Researcher: The target is an XRE-family helix-turn-helix transcriptional regulator from Paenibacillus, possibly just one domain of it: MNATPAYLKNTLRSLRVRLGLSQKDAAKMLGISDATLRIWEEDSTKISQKKVWEIERIYYTKQDFIFFGPESAFSEILQRQAVLDKN

The starting binder is a nanobody: QVQLVESGGGLVQAGGSLRLSCAASGFTVSDYNMYWYRQAPGKEREWVAAILKLRGITRYADSVKGRFTISRDNAKNTVYLQMNSLKPEDTAVYYCNVTIKGGGGAEIDYWGQGTQVTVSA

Where do they meet?

Modeller: Mainly along two largely helical stretches of the target, Arg18 to Met29 and Arg57 to Tyr60. These offer hydrophobic side chains (Leu19, Leu21, Met29, Ile58) and charged ones (Lys24, Asp25, Lys28, Arg57). The nanobody uses all three CDR loops and some framework. Numbering runs sequentially along each chain, without an antibody scheme. All structures and binding changes here are computed predictions, not measurements.

Researcher: The first trial substitutes R59W in the binder. What does the arginine do?

Modeller: This CDR2 residue lies against target Met29 and Ile58 and hydrogen-bonds to the Ile58 backbone. With tryptophan, predicted binding is weaker. The variant cannot be placed reliably, perhaps because a rigid ring cannot reproduce arginine's flexible reach. The starting design remains the template, the best so far, on which each trial builds.

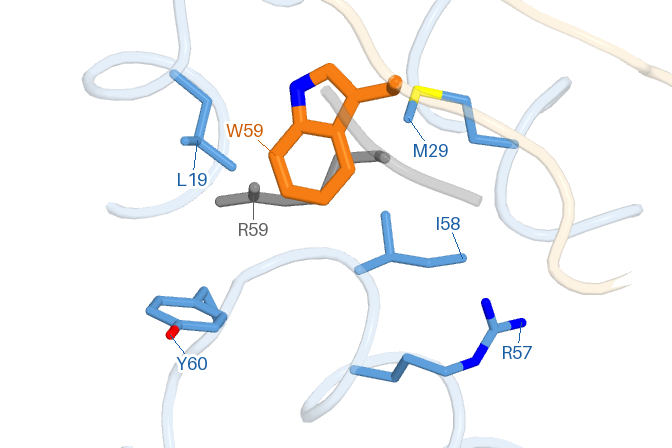
R59W is shown near target Met29 and Ile58, with the old side chain gray, the new one orange and target residues blue. In every panel, a dashed line is a polar contact in that particular model; the description keeps to bonds found in a majority of the models.

Researcher: What about N97H, in CDR3?

Modeller: Asn97 hydrogen-bonds to target Lys28. The modelled interaction gets stronger, and this becomes the template. His97 bonds to target Asp25 instead, and the backbone of binder Tyr60 gains a hydrogen bond to target Arg57. Either could contribute.

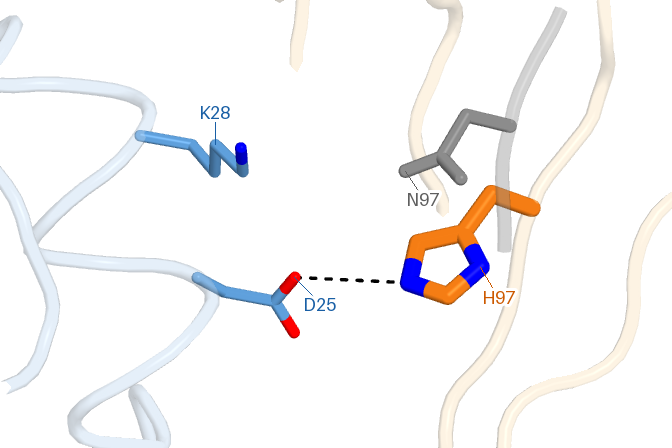
N97H is shown with target Asp25 and Lys28.

Researcher: And L54N, T99S, G102R and E107S together?

Modeller: In CDR2, Leu54 grazes target Arg18. In CDR3, Thr99 hydrogen-bonds to target Asp25, Glu107 brushes target Ser22, and Gly102 has no lasting contact. Predicted binding is much weaker. Without a dependable structure, no single substitution can be blamed.

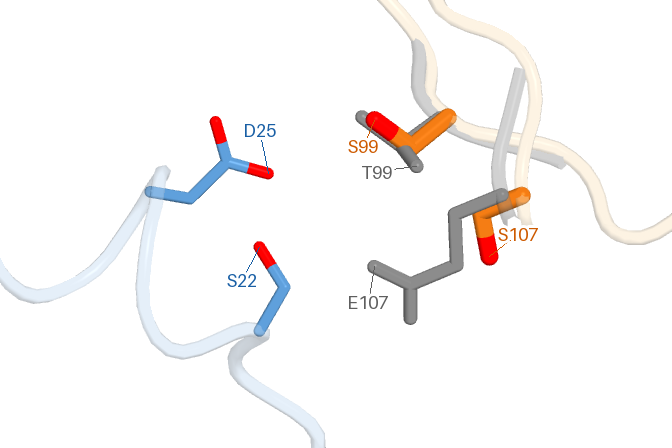
T99S and E107S are overlaid on the earlier pose, beside target Ser22 and Asp25.

Researcher: How do L52N, R59I and H97R fare?

Modeller: Leu52, in CDR2, rests on target Leu19, while Arg59 holds target Met29 and Ile58, and His97 bonds to target Asp25. The modelled interaction gets far weaker, with no clear docking position. Asparagine is a poor partner for leucine, and isoleucine's side chain cannot hydrogen-bond, so both may contribute.

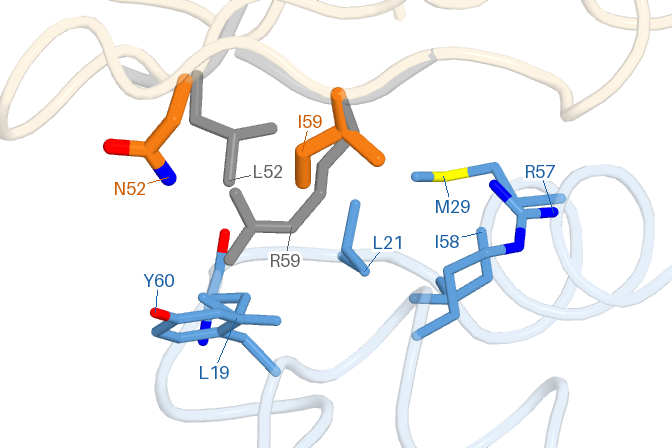
R59I and L52N are overlaid on the earlier pose, near target Leu19, Met29 and Ile58.

Researcher: What happens with Y35T, L52I, L54Y and R59V?

Modeller: Tyr35, in CDR1, sits against target Leu21 and Asp25, hydrogen-bonding to the latter. The three CDR2 residues reach target Arg18, Leu19, Met29 and Ile58. Predicted binding is much weaker, and the placement is uncertain. Shortening both Tyr35 and Arg59 plausibly leaves gaps in the binder's contact surface.

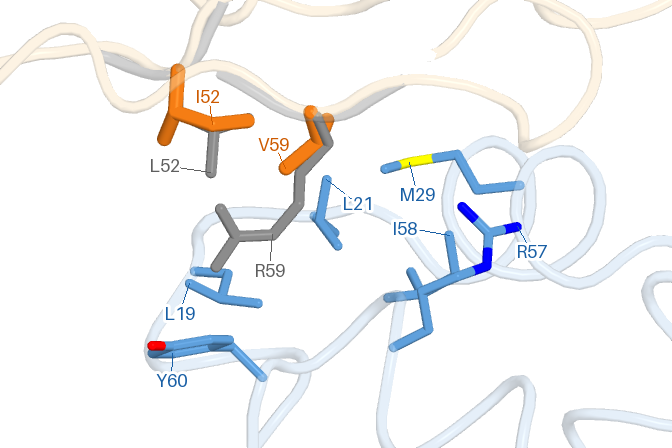
R59V and L52I are overlaid on the earlier pose, near target Leu19, Met29 and Ile58.

Researcher: And Y35Q alone?

Modeller: This replaces the ring that meets target Leu21 and Asp25. The modelled interaction becomes far weaker, and no trustworthy arrangement emerges. Glutamine can hydrogen-bond, which suggests that tyrosine's shape matters too.

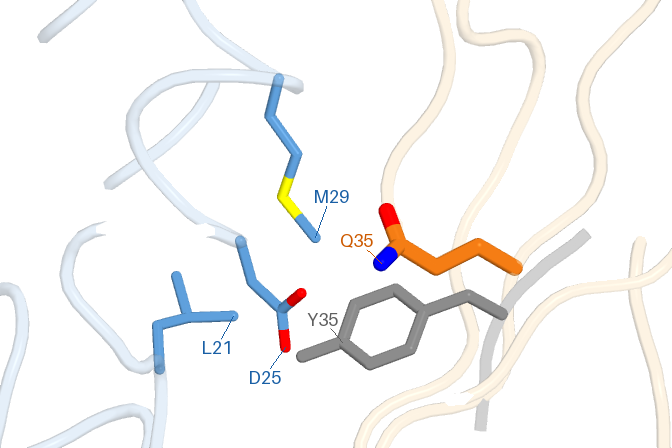
Y35Q is shown with target Leu21, Asp25 and Met29.

Researcher: What do N33L, T99P and E107L do?

Modeller: Asn33, in CDR1, hydrogen-bonds to the target backbone at Leu19 and Gly20. Binder Thr99 bonds to target Asp25, and Glu107 skims target Ser22. Predicted binding is much weaker. The new contacts are unresolved, but all three side chains lose their polar groups, and proline may also distort CDR3.

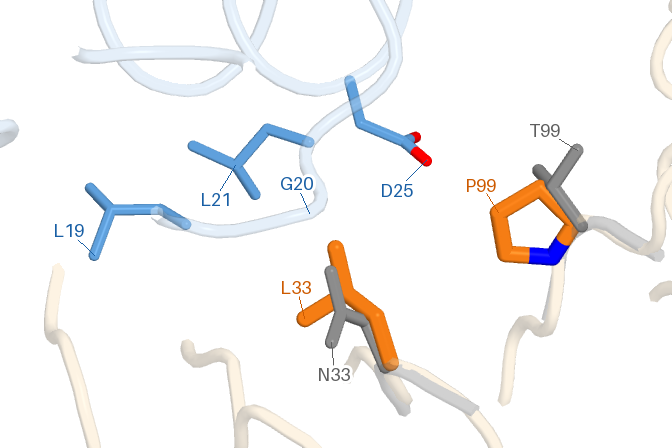
N33L and T99P are overlaid on the earlier pose, near target Leu19, Gly20 and Asp25.

Researcher: How about Y35L, A50L, H97Y and E107R?

Modeller: Tyr35 and His97 both bond to target Asp25, while Ala50 in CDR2 and Glu107 lightly touch target Met29 and Ser22, respectively. The modelled interaction gets far weaker, without a reliable fit. Lost hydrogen bonds or crowding by larger side chains could be responsible.

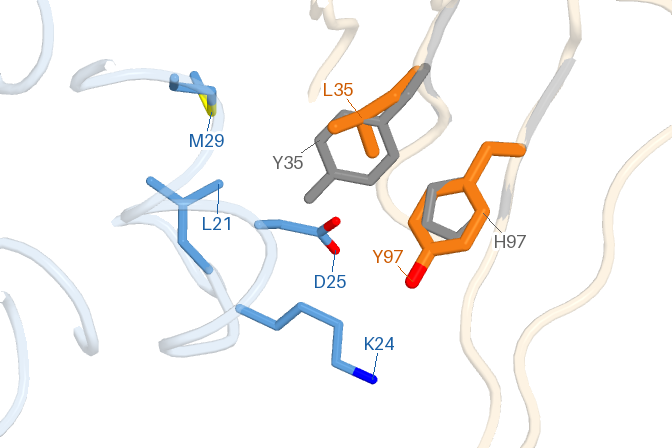
Y35L and H97Y are overlaid on the earlier pose, near target Leu21, Asp25 and Met29.

Researcher: What happens with D31S, H97N and A106R?

Modeller: Asp31 in CDR1 and Ala106 in CDR3 have no persistent contacts, and His97 bonds to target Asp25. Predicted binding is stronger, so all three substitutions enter the template.

The restored Asn97 bonds to target Lys28. Binder Asn33 trades its bond to target Gly20 for one to Asp25, and binder Tyr35 gains contact with target Lys28 and Met29, although binder Leu52 leaves target Leu19. Ser31 and Arg106 find no steady partners. Since histidine was favored earlier, the reversion may depend on its companions, whose effect could be indirect.

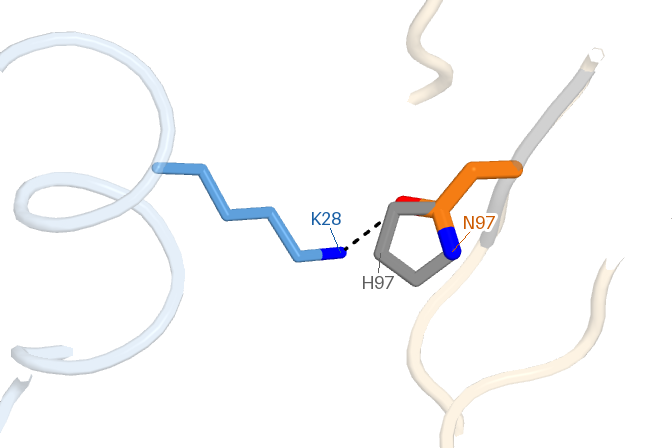
H97N is shown beside target Lys28, with the old binder overlaid on the new pose.

Researcher: And L52W, L54I and R59N?

Modeller: The leucines now lie against target Leu21 and Leu19, respectively, and Arg59 still holds target Met29 and Ile58. The modelled interaction gets much weaker, leaving the binder's position unclear. Tryptophan may crowd the site, and asparagine may fall short of the target backbone.

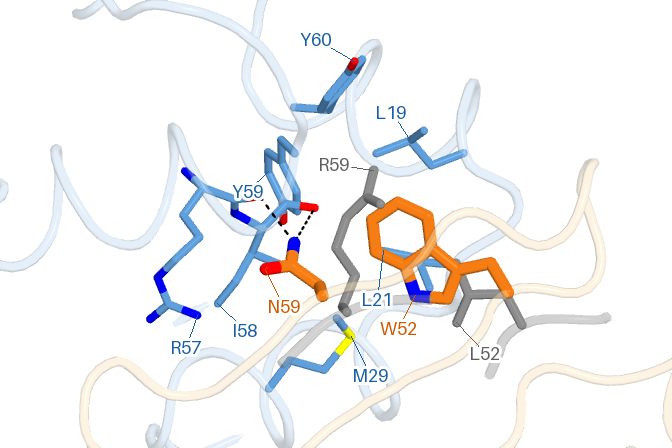
R59N and L52W are shown with target Leu21, Met29 and Ile58.

Researcher: What about Y35W?

Modeller: Tyr35 now nestles against target Asp25, Lys28 and Met29, hydrogen-bonding to the aspartate. Predicted binding is far weaker. Tryptophan touches the same residues but loses the bond, and the binder shifts. Its framework Tyr37 and Trp47 lose target Lys28, and its Ala50 loses target Met29. Being aromatic is apparently not enough.

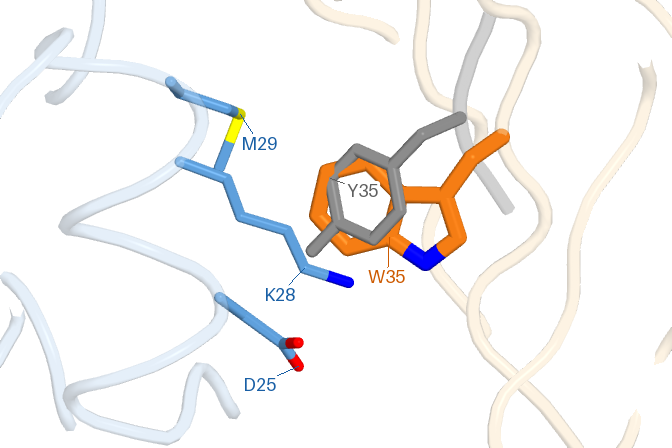
Y35W is shown with target Asp25, Lys28 and Met29.

Researcher: How do R55G, G102D, G103R and I108V fare?

Modeller: Arg55 is in CDR2 and the rest are in CDR3, none in steady contact with the target. The modelled interaction gets stronger, making this the template. The new residues make no steady contacts either, and binder Glu107 comes close to target Asp25, a normally unfavorable pairing of like charges. The contacts do not explain this gain.

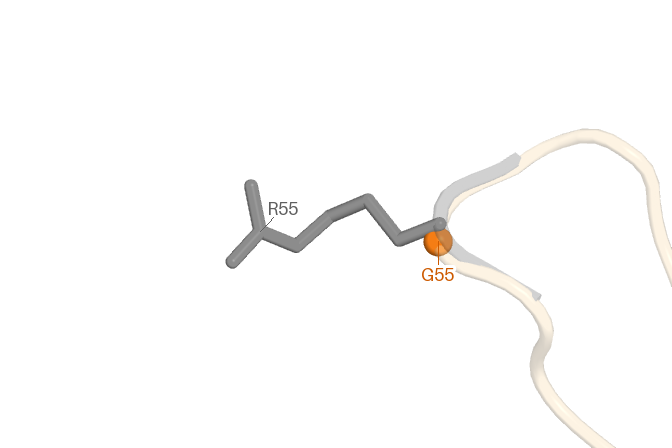
R55G is shown, with no target residue near enough to draw.

Researcher: And I57W?

Modeller: Binder Ile57, in CDR2, only grazes target Leu19. Predicted binding is weaker. Tryptophan makes fuller contact with that leucine, so the contacts leave the loss unexplained.

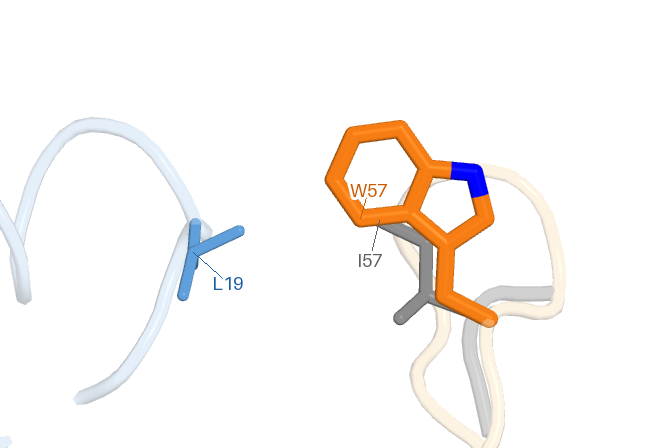
I57W is shown with target Leu19.

Researcher: What does Y35T do by itself?

Modeller: It replaces the tyrosine spanning target Asp25, Lys28 and Met29. The modelled interaction becomes much weaker. Threonine just reaches target Met29 and seems too short to fill the space. Binder Asn33 moves from target Asp25 to Gly20, and binder Trp47 loses target Lys28, though binder Leu52 regains target Leu19.

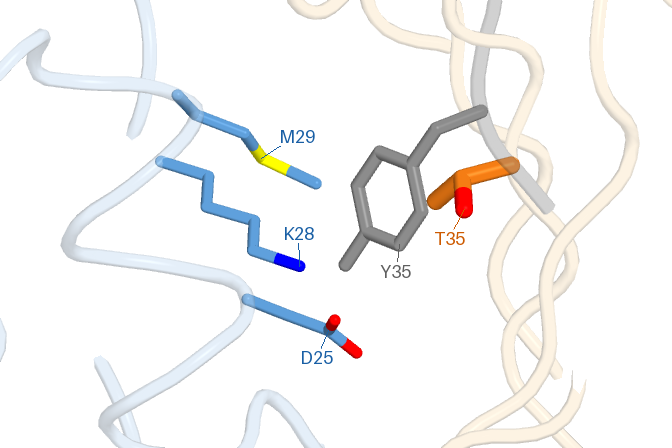
Y35T is shown with target Asp25, Lys28 and Met29.

Researcher: How does R59W behave on this template?

Modeller: Arg59 still lies along target Met29 and Ile58, bonding to the latter's backbone. This time predicted binding is far weaker, again with no credible placement. Hydrophobic bulk seems unable to replace arginine's combination of packing and hydrogen bonding.

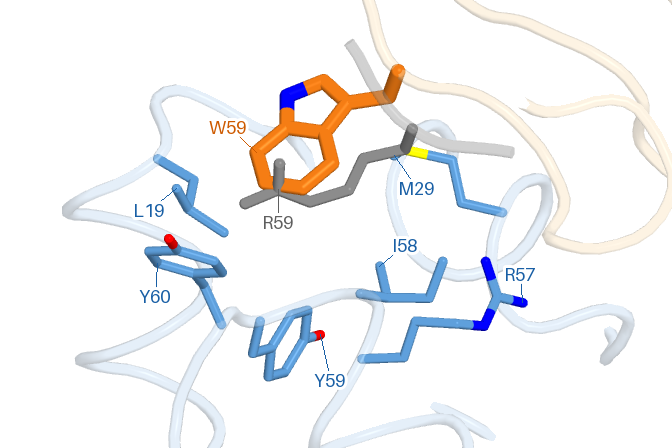
R59W is shown with target Met29, Arg57 and Ile58.

Researcher: What about A50G, K53R and L54I, all in CDR2?

Modeller: Ala50 rests on target Met29, Lys53 brushes target Gly20, and Leu54 meets target Leu19. The modelled interaction gets much weaker. Gly50 and Arg53 keep no steady contact, and Ile54 only skims target Arg18, Leu19 and Gly20. Looser hydrophobic packing is a likely cause.

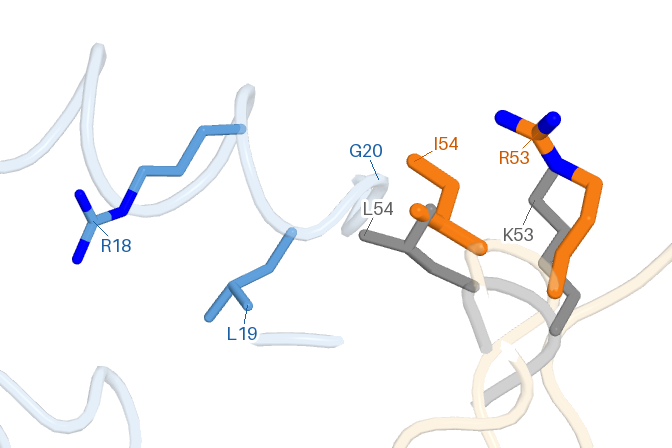
L54I and K53R are shown with target Arg18, Leu19 and Gly20.

Researcher: And Y35D?

Modeller: The tyrosine bonds to target Asp25 and covers target Lys28 and Met29. With aspartate, predicted binding is far weaker. The geometry is uncertain, but losing the ring and putting a negative charge near target Asp25 could both hurt.

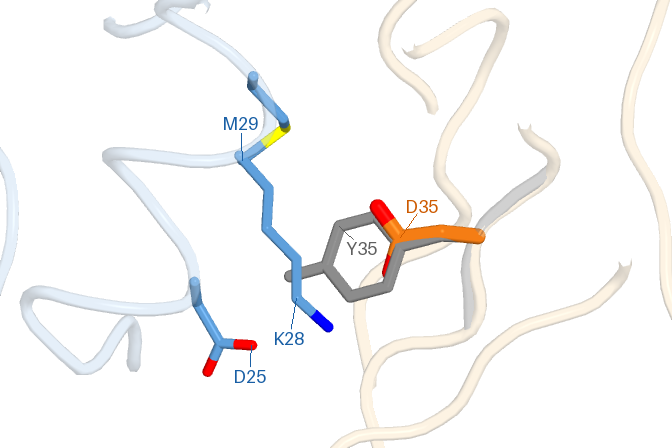
Y35D is overlaid on the earlier pose, beside target Asp25, Lys28 and Met29.

Researcher: What happens with Y35E, I57S, R59Y and T99V?

Modeller: Tyr35 and Arg59 bond to target Asp25 and Ile58, respectively, and Ile57 grazes target Leu19. Binder Thr99 leans on target Lys24 and bonds to target Lys28. The modelled interaction gets much weaker, with no convincing complex, perhaps because several hydrogen bonds are disturbed at once.

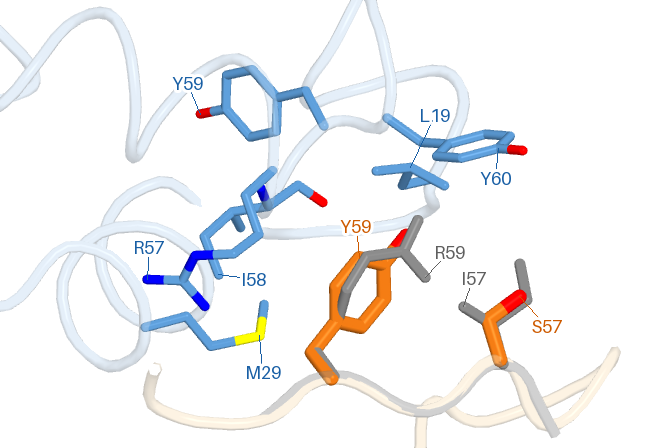
R59Y and I57S are overlaid on the earlier pose, near target Leu19, Met29 and Ile58.

Researcher: How about Y35K, L54F, R59G and V98E?

Modeller: Tyr35 engages target Asp25, Lys28 and Met29. Binder Leu54 meets target Leu19, Arg59 holds target Met29 and Ile58, and Val98 in CDR3 brushes target Lys28. Predicted binding is far weaker.

Lys35 forms a salt bridge with target Asp25 and Phe54 retains target Leu19, but Gly59 hardly reaches target Met29 and Glu98 has no steady partner. The binder shifts, its Asn33 leaving target Asp25 for Gly20, its Tyr37 losing target Lys28, and its Thr58 backbone bonding to target Arg57. The new bonds apparently cannot offset the lost contacts.

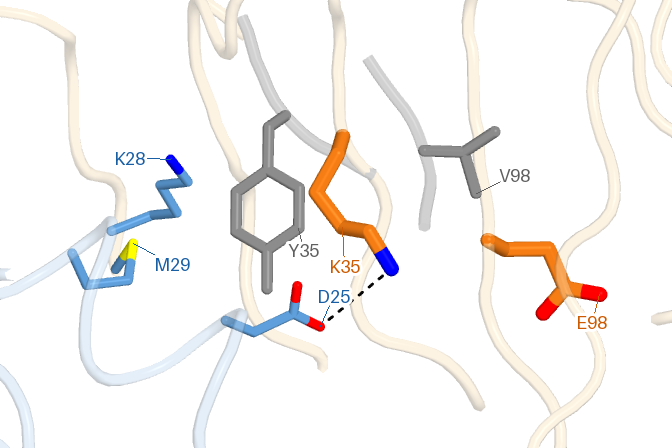
Y35K and V98E are shown with target Asp25, Lys28 and Met29.

Researcher: Which design comes out best overall?

Modeller: The template carrying D31S, R55G, G102D, G103R, A106R and I108V: QVQLVESGGGLVQAGGSLRLSCAASGFTVSSYNMYWYRQAPGKEREWVAAILKLGGITRYADSVKGRFTISRDNAKNTVYLQMNSLKPEDTAVYYCNVTIKDRGGREVDYWGQGTQVTVSA

Its predicted binding is much stronger than the starting design's, with moderate confidence in the interface. None of these substitutions contacts the target steadily, and they arrive in groups, so none earns individual credit.

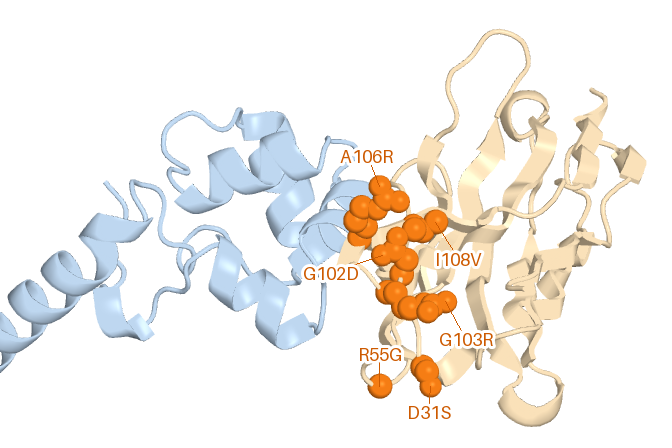
The final complex is shown with the target pale blue, the binder pale orange and side chains that differ from the start as orange spheres.

Researcher: So what does this target want from a binder?

Modeller: The predictions most clearly favor tyrosine at binder position 35, bonding to target Asp25 while covering Lys28 and Met29, and arginine at 59, lying along target Met29 and Ile58 and bonding to the backbone. Every variant replacing either has weaker predicted binding, though only tryptophan is tried alone at 59.

Around them, the best model keeps hydrophobic binder residues, Trp47, Ala50, Leu52 and Leu54, over target Leu19, Leu21, Met29 and Ile58, with binder Tyr37 against target Lys28. Small polar side chains at binder positions 33, 97 and 99 bond to target Asp25 or Lys28, and histidine also suits 97 in one background. Binder Asp109 pairs with target Lys24 and Lys28, and binder Asp62 with target Arg57, though neither acid is varied.

The predictions argue against smaller, larger or charged replacements at binder position 35, tryptophan at 57 or 59, and reshaping several CDR2 contacts together. They favor preserving that core while varying loop positions outside the contact surface.